Designing a minibinder against a DUF930 protein

The target is a DUF930 domain-containing protein from Labrys: MKSTLLSIALIALALTPALARQNSKSSRTEAGLAKLAPADRFQQACDIELMERLRHESRPYKPDSVIAYALGDPHVSGDTLEGDGGAFRSGGIWYQYSFTCEATPDRMKVISLEYRVGEAVPRDQWDSHGLSIH

The starting design is a 91-residue minibinder: MESREEVLERIREVFKDHPDVLEKVERALEGFDLSAAVANGNSDELYRIARIIISEDLSDDERFELFKKLSKEFPKLKHQIFFLFVQSYAQ

This is the structural model for those sequences.
Amino acid sequence: MKSTLLSIALIALALTPALARQNSKSSRTEAGLAKLAPADRFQQACDIELMERLRHESRPYKPDSVIAYALGDPHVSGDTLEGDGGAFRSGGIWYQYSFTCEATPDRMKVISLEYRVGEAVPRDQWDSHGLSIH
Amino acid sequence: MESREEVLERIREVFKDHPDVLEKVERALEGFDLSAAVANGNSDELYRIARIIISEDLSDDERFELFKKLSKEFPKLKHQIFFLFVQSYAQ
Repeated sequence: MKSTLLSIALIALALTPALARQNSKSSRTEAGLAKLAPADRFQQACDIELMERLRHESRPYKPDSVIAYALGDPHVSGDTLEGDGGAFRSGGIWYQYSFTCEATPDRMKVISLEYRVGEAVPRDQWDSHGLSIH
Repeated sequence: MESREEVLERIREVFKDHPDVLEKVERALEGFDLSAAVANGNSDELYRIARIIISEDLSDDERFELFKKLSKEFPKLKHQIFFLFVQSYAQ
């Protein structure tokens, strides 16, 4: 009994600094999102989640820009935002994507995101869709 | 289409209370075809402006007000502007 409690306390102490740092980053992102009107927040929350998912694929991307409306506007239905005209930039290349994103009613958190990465957008189409080189 | 001077006047309105920031923004926009950029919705100039706003010694409320004003002046770029704003917190 006492040895088990000591082990739990040791594990909790080892995790506490990492959890505090992670909560601090999450709180700053939430502070930024909270300043936005709900419709803008919805789009930004889904875009942030997409970037995280893209970084954790088995062949990870390094996304630095997301434009969910580049090739066509997304649509809201209830707590779902979906589109098939997105583009994201990774390694200097814009890729098409489609997505279905569900968020909480306050648009602060993503409940689920399904997405599919399509083909690279041909370079000669970037300007007409507002896709920047940086 | 909007002329370069008309685009610059809208940018000046965004930064009217921050003349030091405006000077840096105007310098960063030299050599860009602002008329074409606004017409096409190109965000290259926006990224330059946003990086200047983020690097300035401003409060969070002052930064948000600048991004909000920018989104009102360039509504086709609103989501790109707010993307850069939220990303500044994630850094």

All structures and binding outcomes here are computed predictions, not measurements.

The first candidate puts arginine in place of the binder's Phe64 and tyrosine in place of its Phe82. Predicted binding is much weaker than for the starting design, which remains the incumbent. Phe64 lies against target Lys35, and Phe82, in the C-terminal helix, against target Leu36, Asp40 and Gln44. The new complex cannot be modelled reliably, though arginine beside a lysine is a plausible liability.

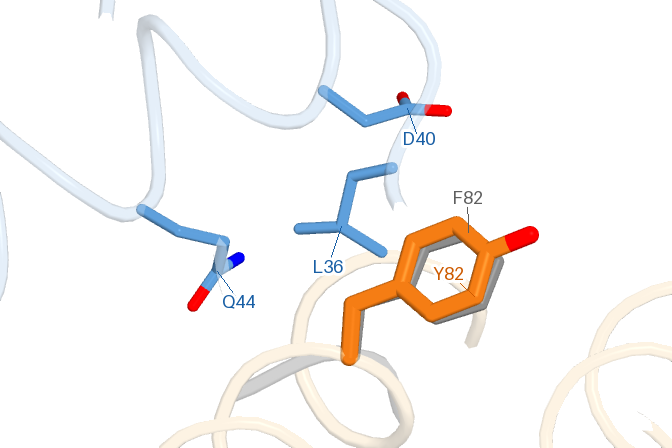
Tyrosine in place of Phe82 near target Leu36, Asp40 and Gln44, with the old side chain gray, the new one orange and target residues blue. In every panel, a dashed line is a polar contact in that particular model; the text follows the consensus of the predictions, so the two can differ.

With tyrosine in place of Gln80 and tryptophan in place of Gln87, predicted binding is essentially unchanged. Position 80 trades contact with target Ile67 for a hydrogen bond to Ser65, and the tryptophan settles against target Ile48 and Met51, which glutamine only grazes. The added bulk brings no net benefit, and the incumbent stays.

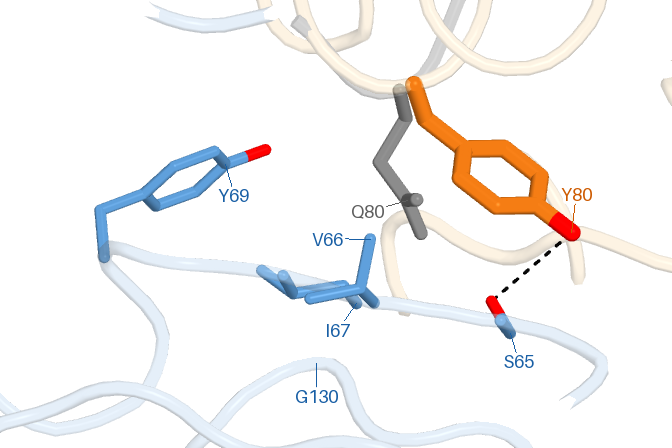
Tyrosine in place of Gln80, with target Ser65, Ile67 and Tyr69.

Glutamine in place of Asp44, arginine in place of Phe64 and phenylalanine in place of His79 make predicted binding much weaker. In the incumbent, Asp44 hydrogen-bonds to target Ser132 and the Ile133 backbone, while His79 rests on target Gln43 and Tyr69. No dependable arrangement emerges to show which change matters.

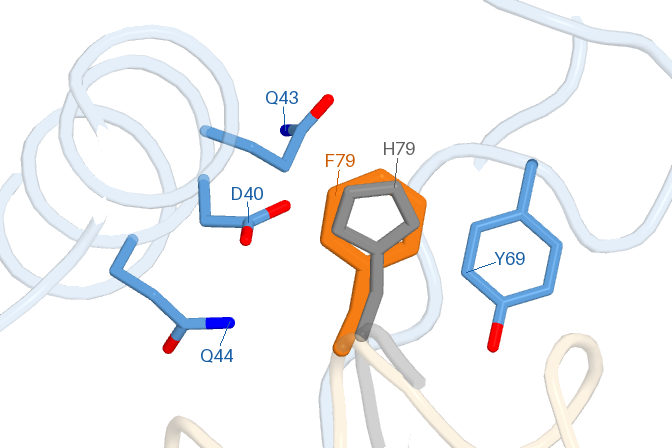
Phenylalanine in place of His79, with target Gln43, Gln44 and Tyr69.

Next come glycine in place of Phe82 and arginine in place of Val86. Predicted binding is far weaker. The original residues, a helical turn apart, cover target Leu36 and Leu33 respectively. The candidate's placement is uncertain, but removing a ring and bringing a charge to these leucines probably spoils a hydrophobic patch.

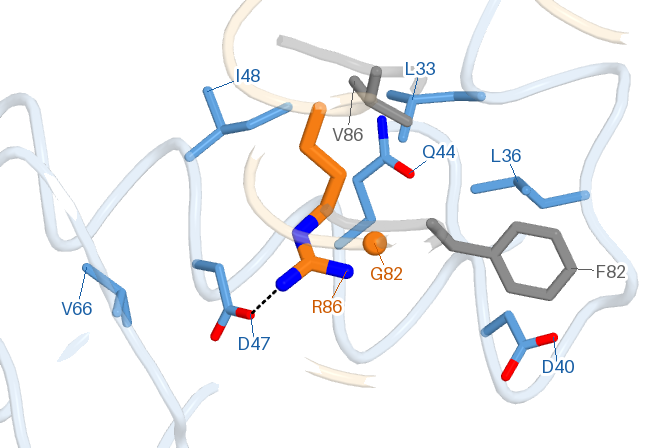
Glycine in place of Phe82 and arginine in place of Val86, with target Leu33, Leu36 and Gln44.

Histidine in place of Phe82 and asparagine in place of Val86 also leave predicted binding much weaker. Again there is no trustworthy model of the complex. These side chains are closer to the originals in size, which suggests that polarity is itself a problem here.

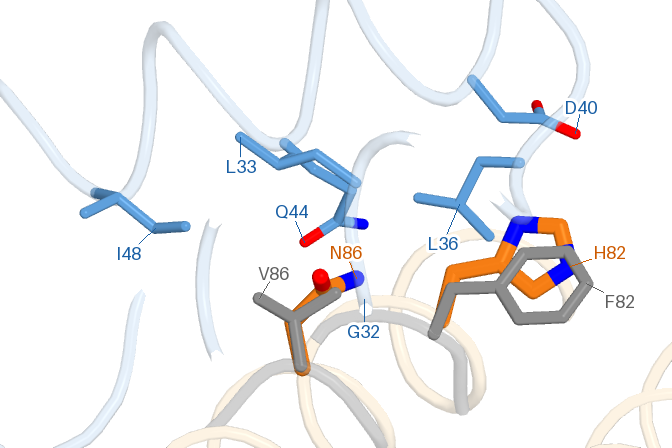
Histidine in place of Phe82 and asparagine in place of Val86, with target Leu33, Leu36 and Gln44.

Predicted binding is weaker with leucine in place of Phe83 and proline in place of Ala90. Leucine keeps the backbone hydrogen bond to target Gln44 but loses the ring's contacts with Met51 and Ser65. Proline hardly reaches the target and may distort the end of the binder's helix. Either could be responsible.

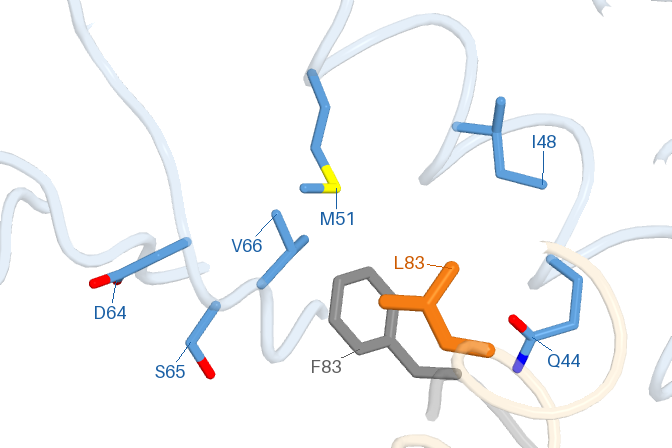
Leucine in place of Phe83, with target Gln44, Met51 and Ser65.

The next candidate has alanine in place of Ser35, serine in place of Lys68 and proline in place of His79. Predicted binding is stronger, and this becomes the incumbent. Positions 35 and 68 make no lasting target contact. Proline keeps the backbone hydrogen bond to target Gln44 and the contact with Tyr69, and binder Tyr89 gains contact with target Lys35. Proline may steady the first turn of the C-terminal helix, though its contribution is not isolated.

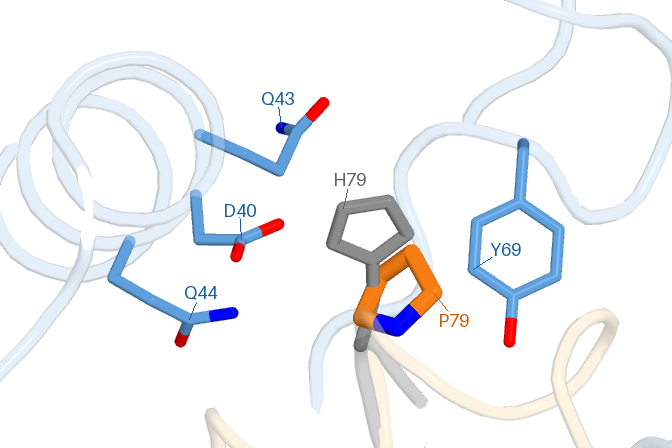
Proline in place of His79, with target Gln43, Gln44 and Tyr69.

Restoring histidine in place of Pro79, with isoleucine in place of Phe82, makes predicted binding much weaker. Isoleucine touches the same target residues as the ring, but the backbone hydrogen bonds from binder positions 79 and 83 to target Gln44 disappear. The helix may sit less snugly.

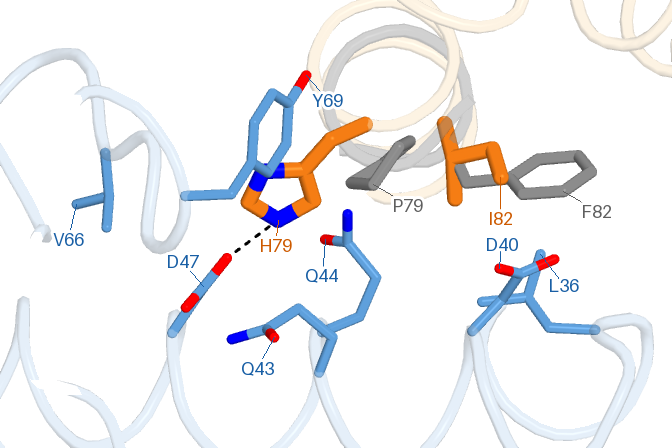
Histidine in place of Pro79 and isoleucine in place of Phe82, with target Leu36, Gln44 and Tyr69.

Tyrosine in place of Gln80, valine in place of Phe82 and isoleucine in place of Val86 give far weaker predicted binding. Tyrosine stays on target Ile67, and isoleucine extends from target Leu33 to Gly32, Leu36 and Gln44. Valine, however, falls short of target Asp40, and binder Phe83 loses its hydrogen bond to target Gln44. Since Tyr80 was tolerated earlier, the other substitutions are likelier causes.

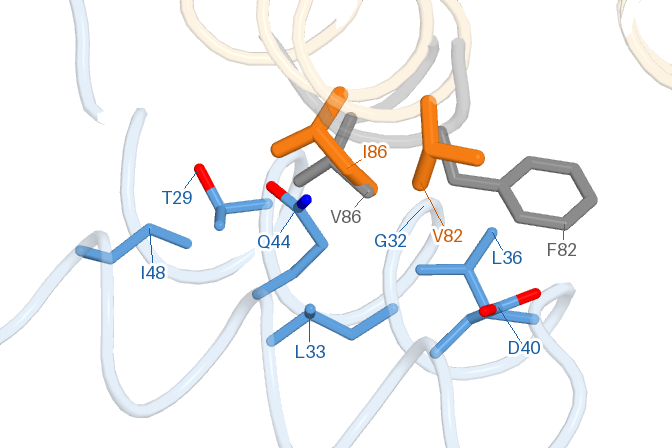
Valine in place of Phe82 and isoleucine in place of Val86, with target Leu33, Leu36, Asp40 and Gln44.

With glutamine in place of Arg51 and leucine in place of Phe64, predicted binding is weaker. Position 51 has no persistent target contact, and leucine still meets target Lys35. Binder Tyr47 loses its hydrogen bond to target Ser65, perhaps through an indirect shift.

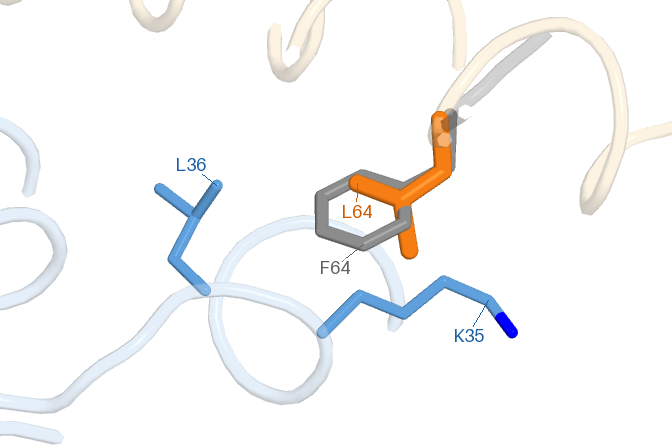
Leucine in place of Phe64, with target Lys35 and Leu36.

Serine in place of Phe32 and glutamine in place of Leu77 strengthen predicted binding, giving a new incumbent. Both sit in binder loops: position 32 stays off the target, and position 77 only brushes target Tyr69. Binder Asn40 gains a hydrogen bond to target Asp127, but the substituted residues' own contacts do not explain the gain.

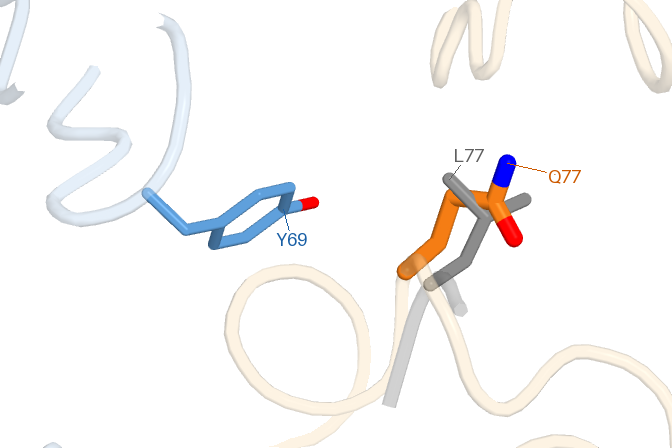
Glutamine in place of Leu77, with target Tyr69.

Predicted binding is weaker with asparagine in place of Gly41 and lysine in place of Ser43. Both now engage target Gly130, and lysine also reaches target Ile67. Meanwhile, binder Asn40 loses its hydrogen bonds to target Asp127 and Gly130, so the larger residues may displace a useful neighbour.

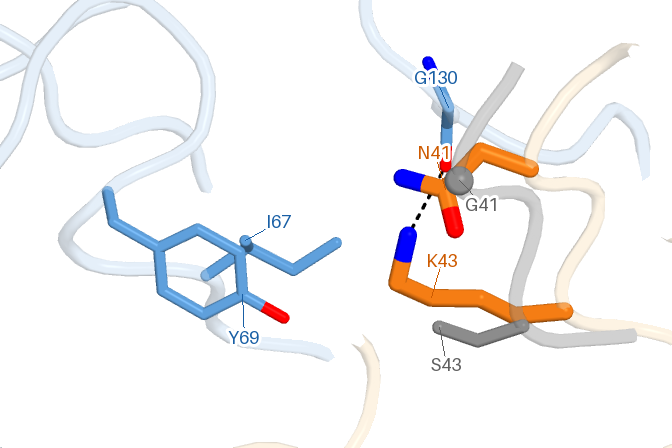
Asparagine in place of Gly41 and lysine in place of Ser43, with target Ile67, Tyr69 and Gly130.

Another candidate carries histidine in place of Lys78, tryptophan in place of Tyr89 and phenylalanine in place of Ala90. Predicted binding is much weaker. Histidine reduces the salt bridge with target Asp40 to a hydrogen bond, while tryptophan preserves tyrosine's contacts. Phenylalanine meets target Thr29 but gives up alanine's contact with Lys25 and backbone hydrogen bond to Arg28. Lost charge and added bulk may both matter.

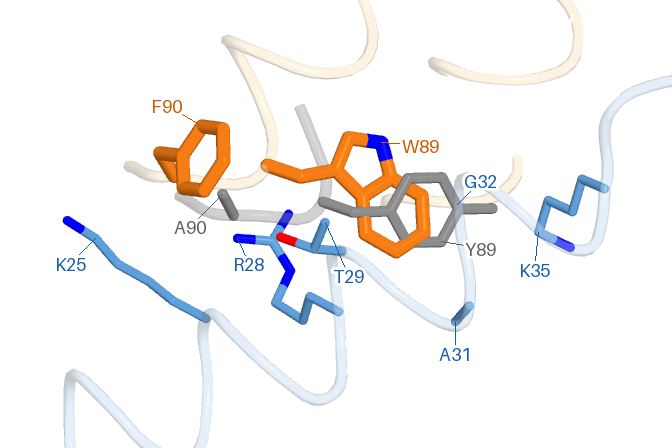
Tryptophan in place of Tyr89 and phenylalanine in place of Ala90, with target Lys25, Arg28 and Thr29.

Lysine in place of Asn42, with methionine in place of both Phe82 and Gln91, weakens predicted binding. Lysine forms a salt bridge with target Asp127, but binder Asn40 lets go of target Asp127 and Gly130. Met82 no longer reaches target Asp40, and Met91 makes no lasting contact. The new charge pair apparently cannot offset the losses.

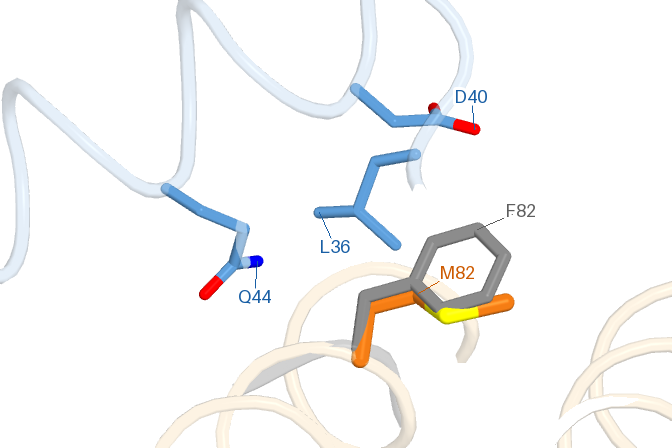
Methionine in place of Phe82, with target Leu36, Asp40 and Gln44.

With glutamine in place of Asn42 and glutamate in place of Lys78, predicted binding is much weaker. Glutamine only skims target Asp127, and binder Asn40 again loses its hold. Glutamate replaces the salt bridge to target Asp40 with a like-charge encounter, the likeliest source of harm.

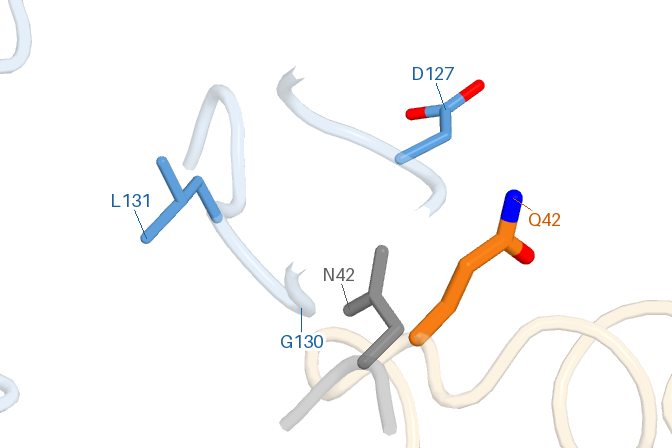
Glutamine in place of Asn42, with target Asp127, Gly130 and Leu131.

Serine in place of Asp44, glutamine in place of Phe64 and threonine in place of Pro79 yield far weaker predicted binding. Serine loses the hydrogen bond to target Ser132, and threonine keeps most of proline's contacts. Glutamine hydrogen-bonds to the backbone of target Lys35, but binder Asp61 loses its salt bridge to that lysine. The damage may be spread across several sites.

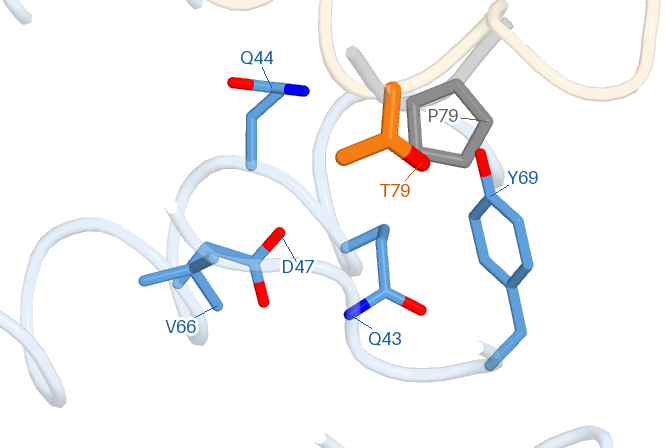
Threonine in place of Pro79, with target Gln43, Gln44 and Tyr69.

Predicted binding is much weaker with glutamate in place of Lys78 and tyrosine in place of Phe82. Tyrosine retains the ring's contacts, while glutamate again faces target Asp40. Repulsion is the natural inference, although the added hydroxyl may also be costly.

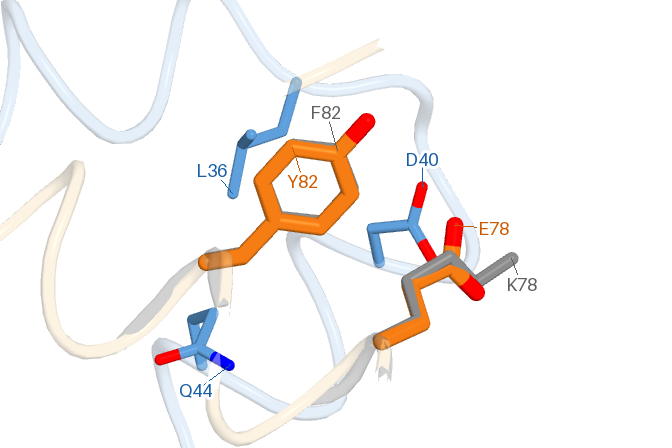
Glutamate in place of Lys78 and tyrosine in place of Phe82, with target Leu36, Asp40 and Gln44.

Leucine in place of Phe64 and valine in place of Phe82 make predicted binding far weaker. Leucine still touches target Lys35, but binder Asp61 loses its salt bridge there, and neither Val82 nor Lys78 rests against target Asp40. The smaller side chains seem to support the surrounding interface poorly.

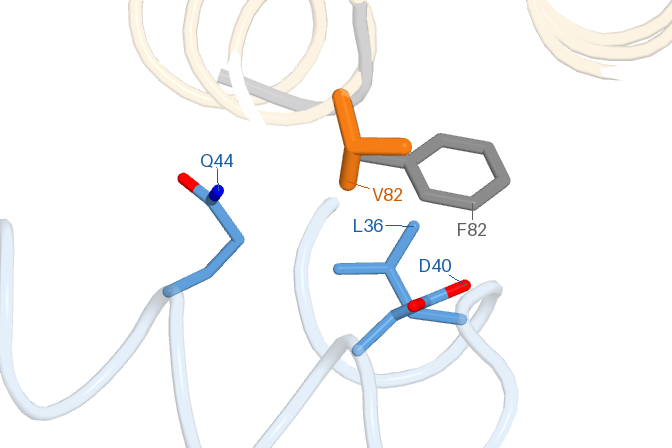
Valine in place of Phe82, with target Leu36, Asp40 and Gln44.

With tryptophan in place of Phe85 and leucine in place of Val86, predicted binding is stronger, and the candidate becomes the incumbent. Tryptophan covers target Gly32, Lys35 and Leu36 as phenylalanine did, while leucine adds target Gly32 to its Leu33 contact. Binder Asp60 gains a salt bridge with target Arg28, and binder Phe64 reaches target Leu36. Together, the larger side chains probably fill the space beside the small glycine better.

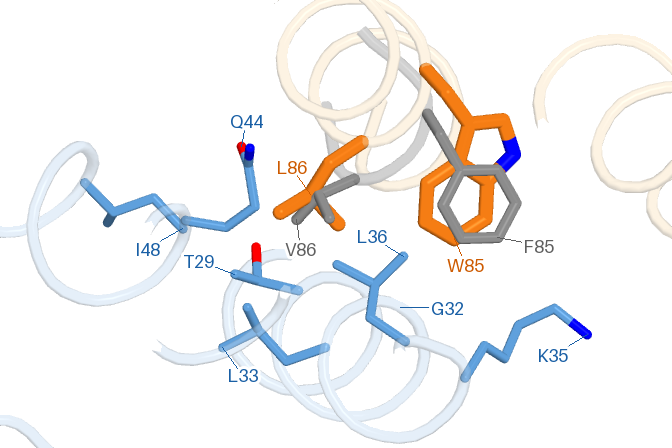
Tryptophan in place of Phe85 and leucine in place of Val86, with target Gly32, Leu33, Lys35 and Leu36.

The best design carries Ser32, Ala35, Ser68, Gln77, Pro79, Trp85 and Leu86. Its interface is confidently modelled, and its predicted binding is much stronger than the starting design's: MESREEVLERIREVFKDHPDVLEKVERALEGSDLAAAVANGNSDELYRIARIIISEDLSDDERFELFSKLSKEFPKQKPQIFFLWLQSYAQ

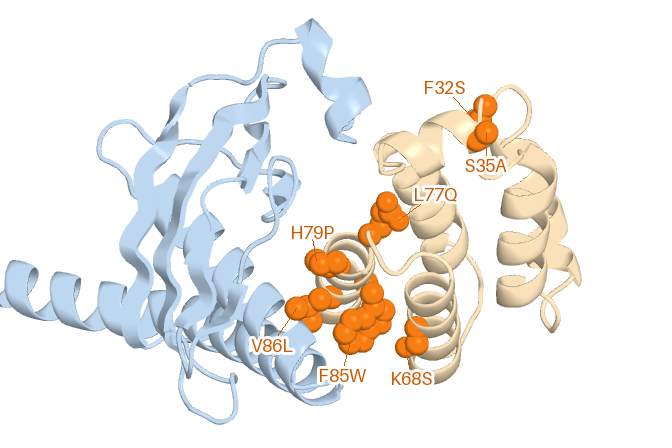
The final complex, with the target pale blue, the binder pale orange and side chains that differ from the start as orange spheres.

The predictions favor a binder whose C-terminal helix lays large hydrophobic side chains over target Gly32, Leu33 and Leu36: phenylalanine at 82, tryptophan at 85 and leucine at 86, supported by Phe64. Every candidate replacing Phe82 or Phe64 fares worse, though always with other substitutions present. The favored helix also has Pro79 and Phe83 hydrogen-bonding through their backbones to target Gln44, with the Phe83 ring on target Met51 and a small residue at 90.

Around this core, the predictions favor complementary charges: binder Lys78 opposite target Asp40, Asp61 opposite target Lys35 and Asp60 opposite target Arg28. Binder Asn40, Ser43 and Asp44 supply short polar side chains along the target's C-terminal residues. They disfavor a negative charge at 78, small or polar replacements at 82, polar ones at 86, and bulkier residues at 41 to 43, where new contacts come with the loss of existing ones.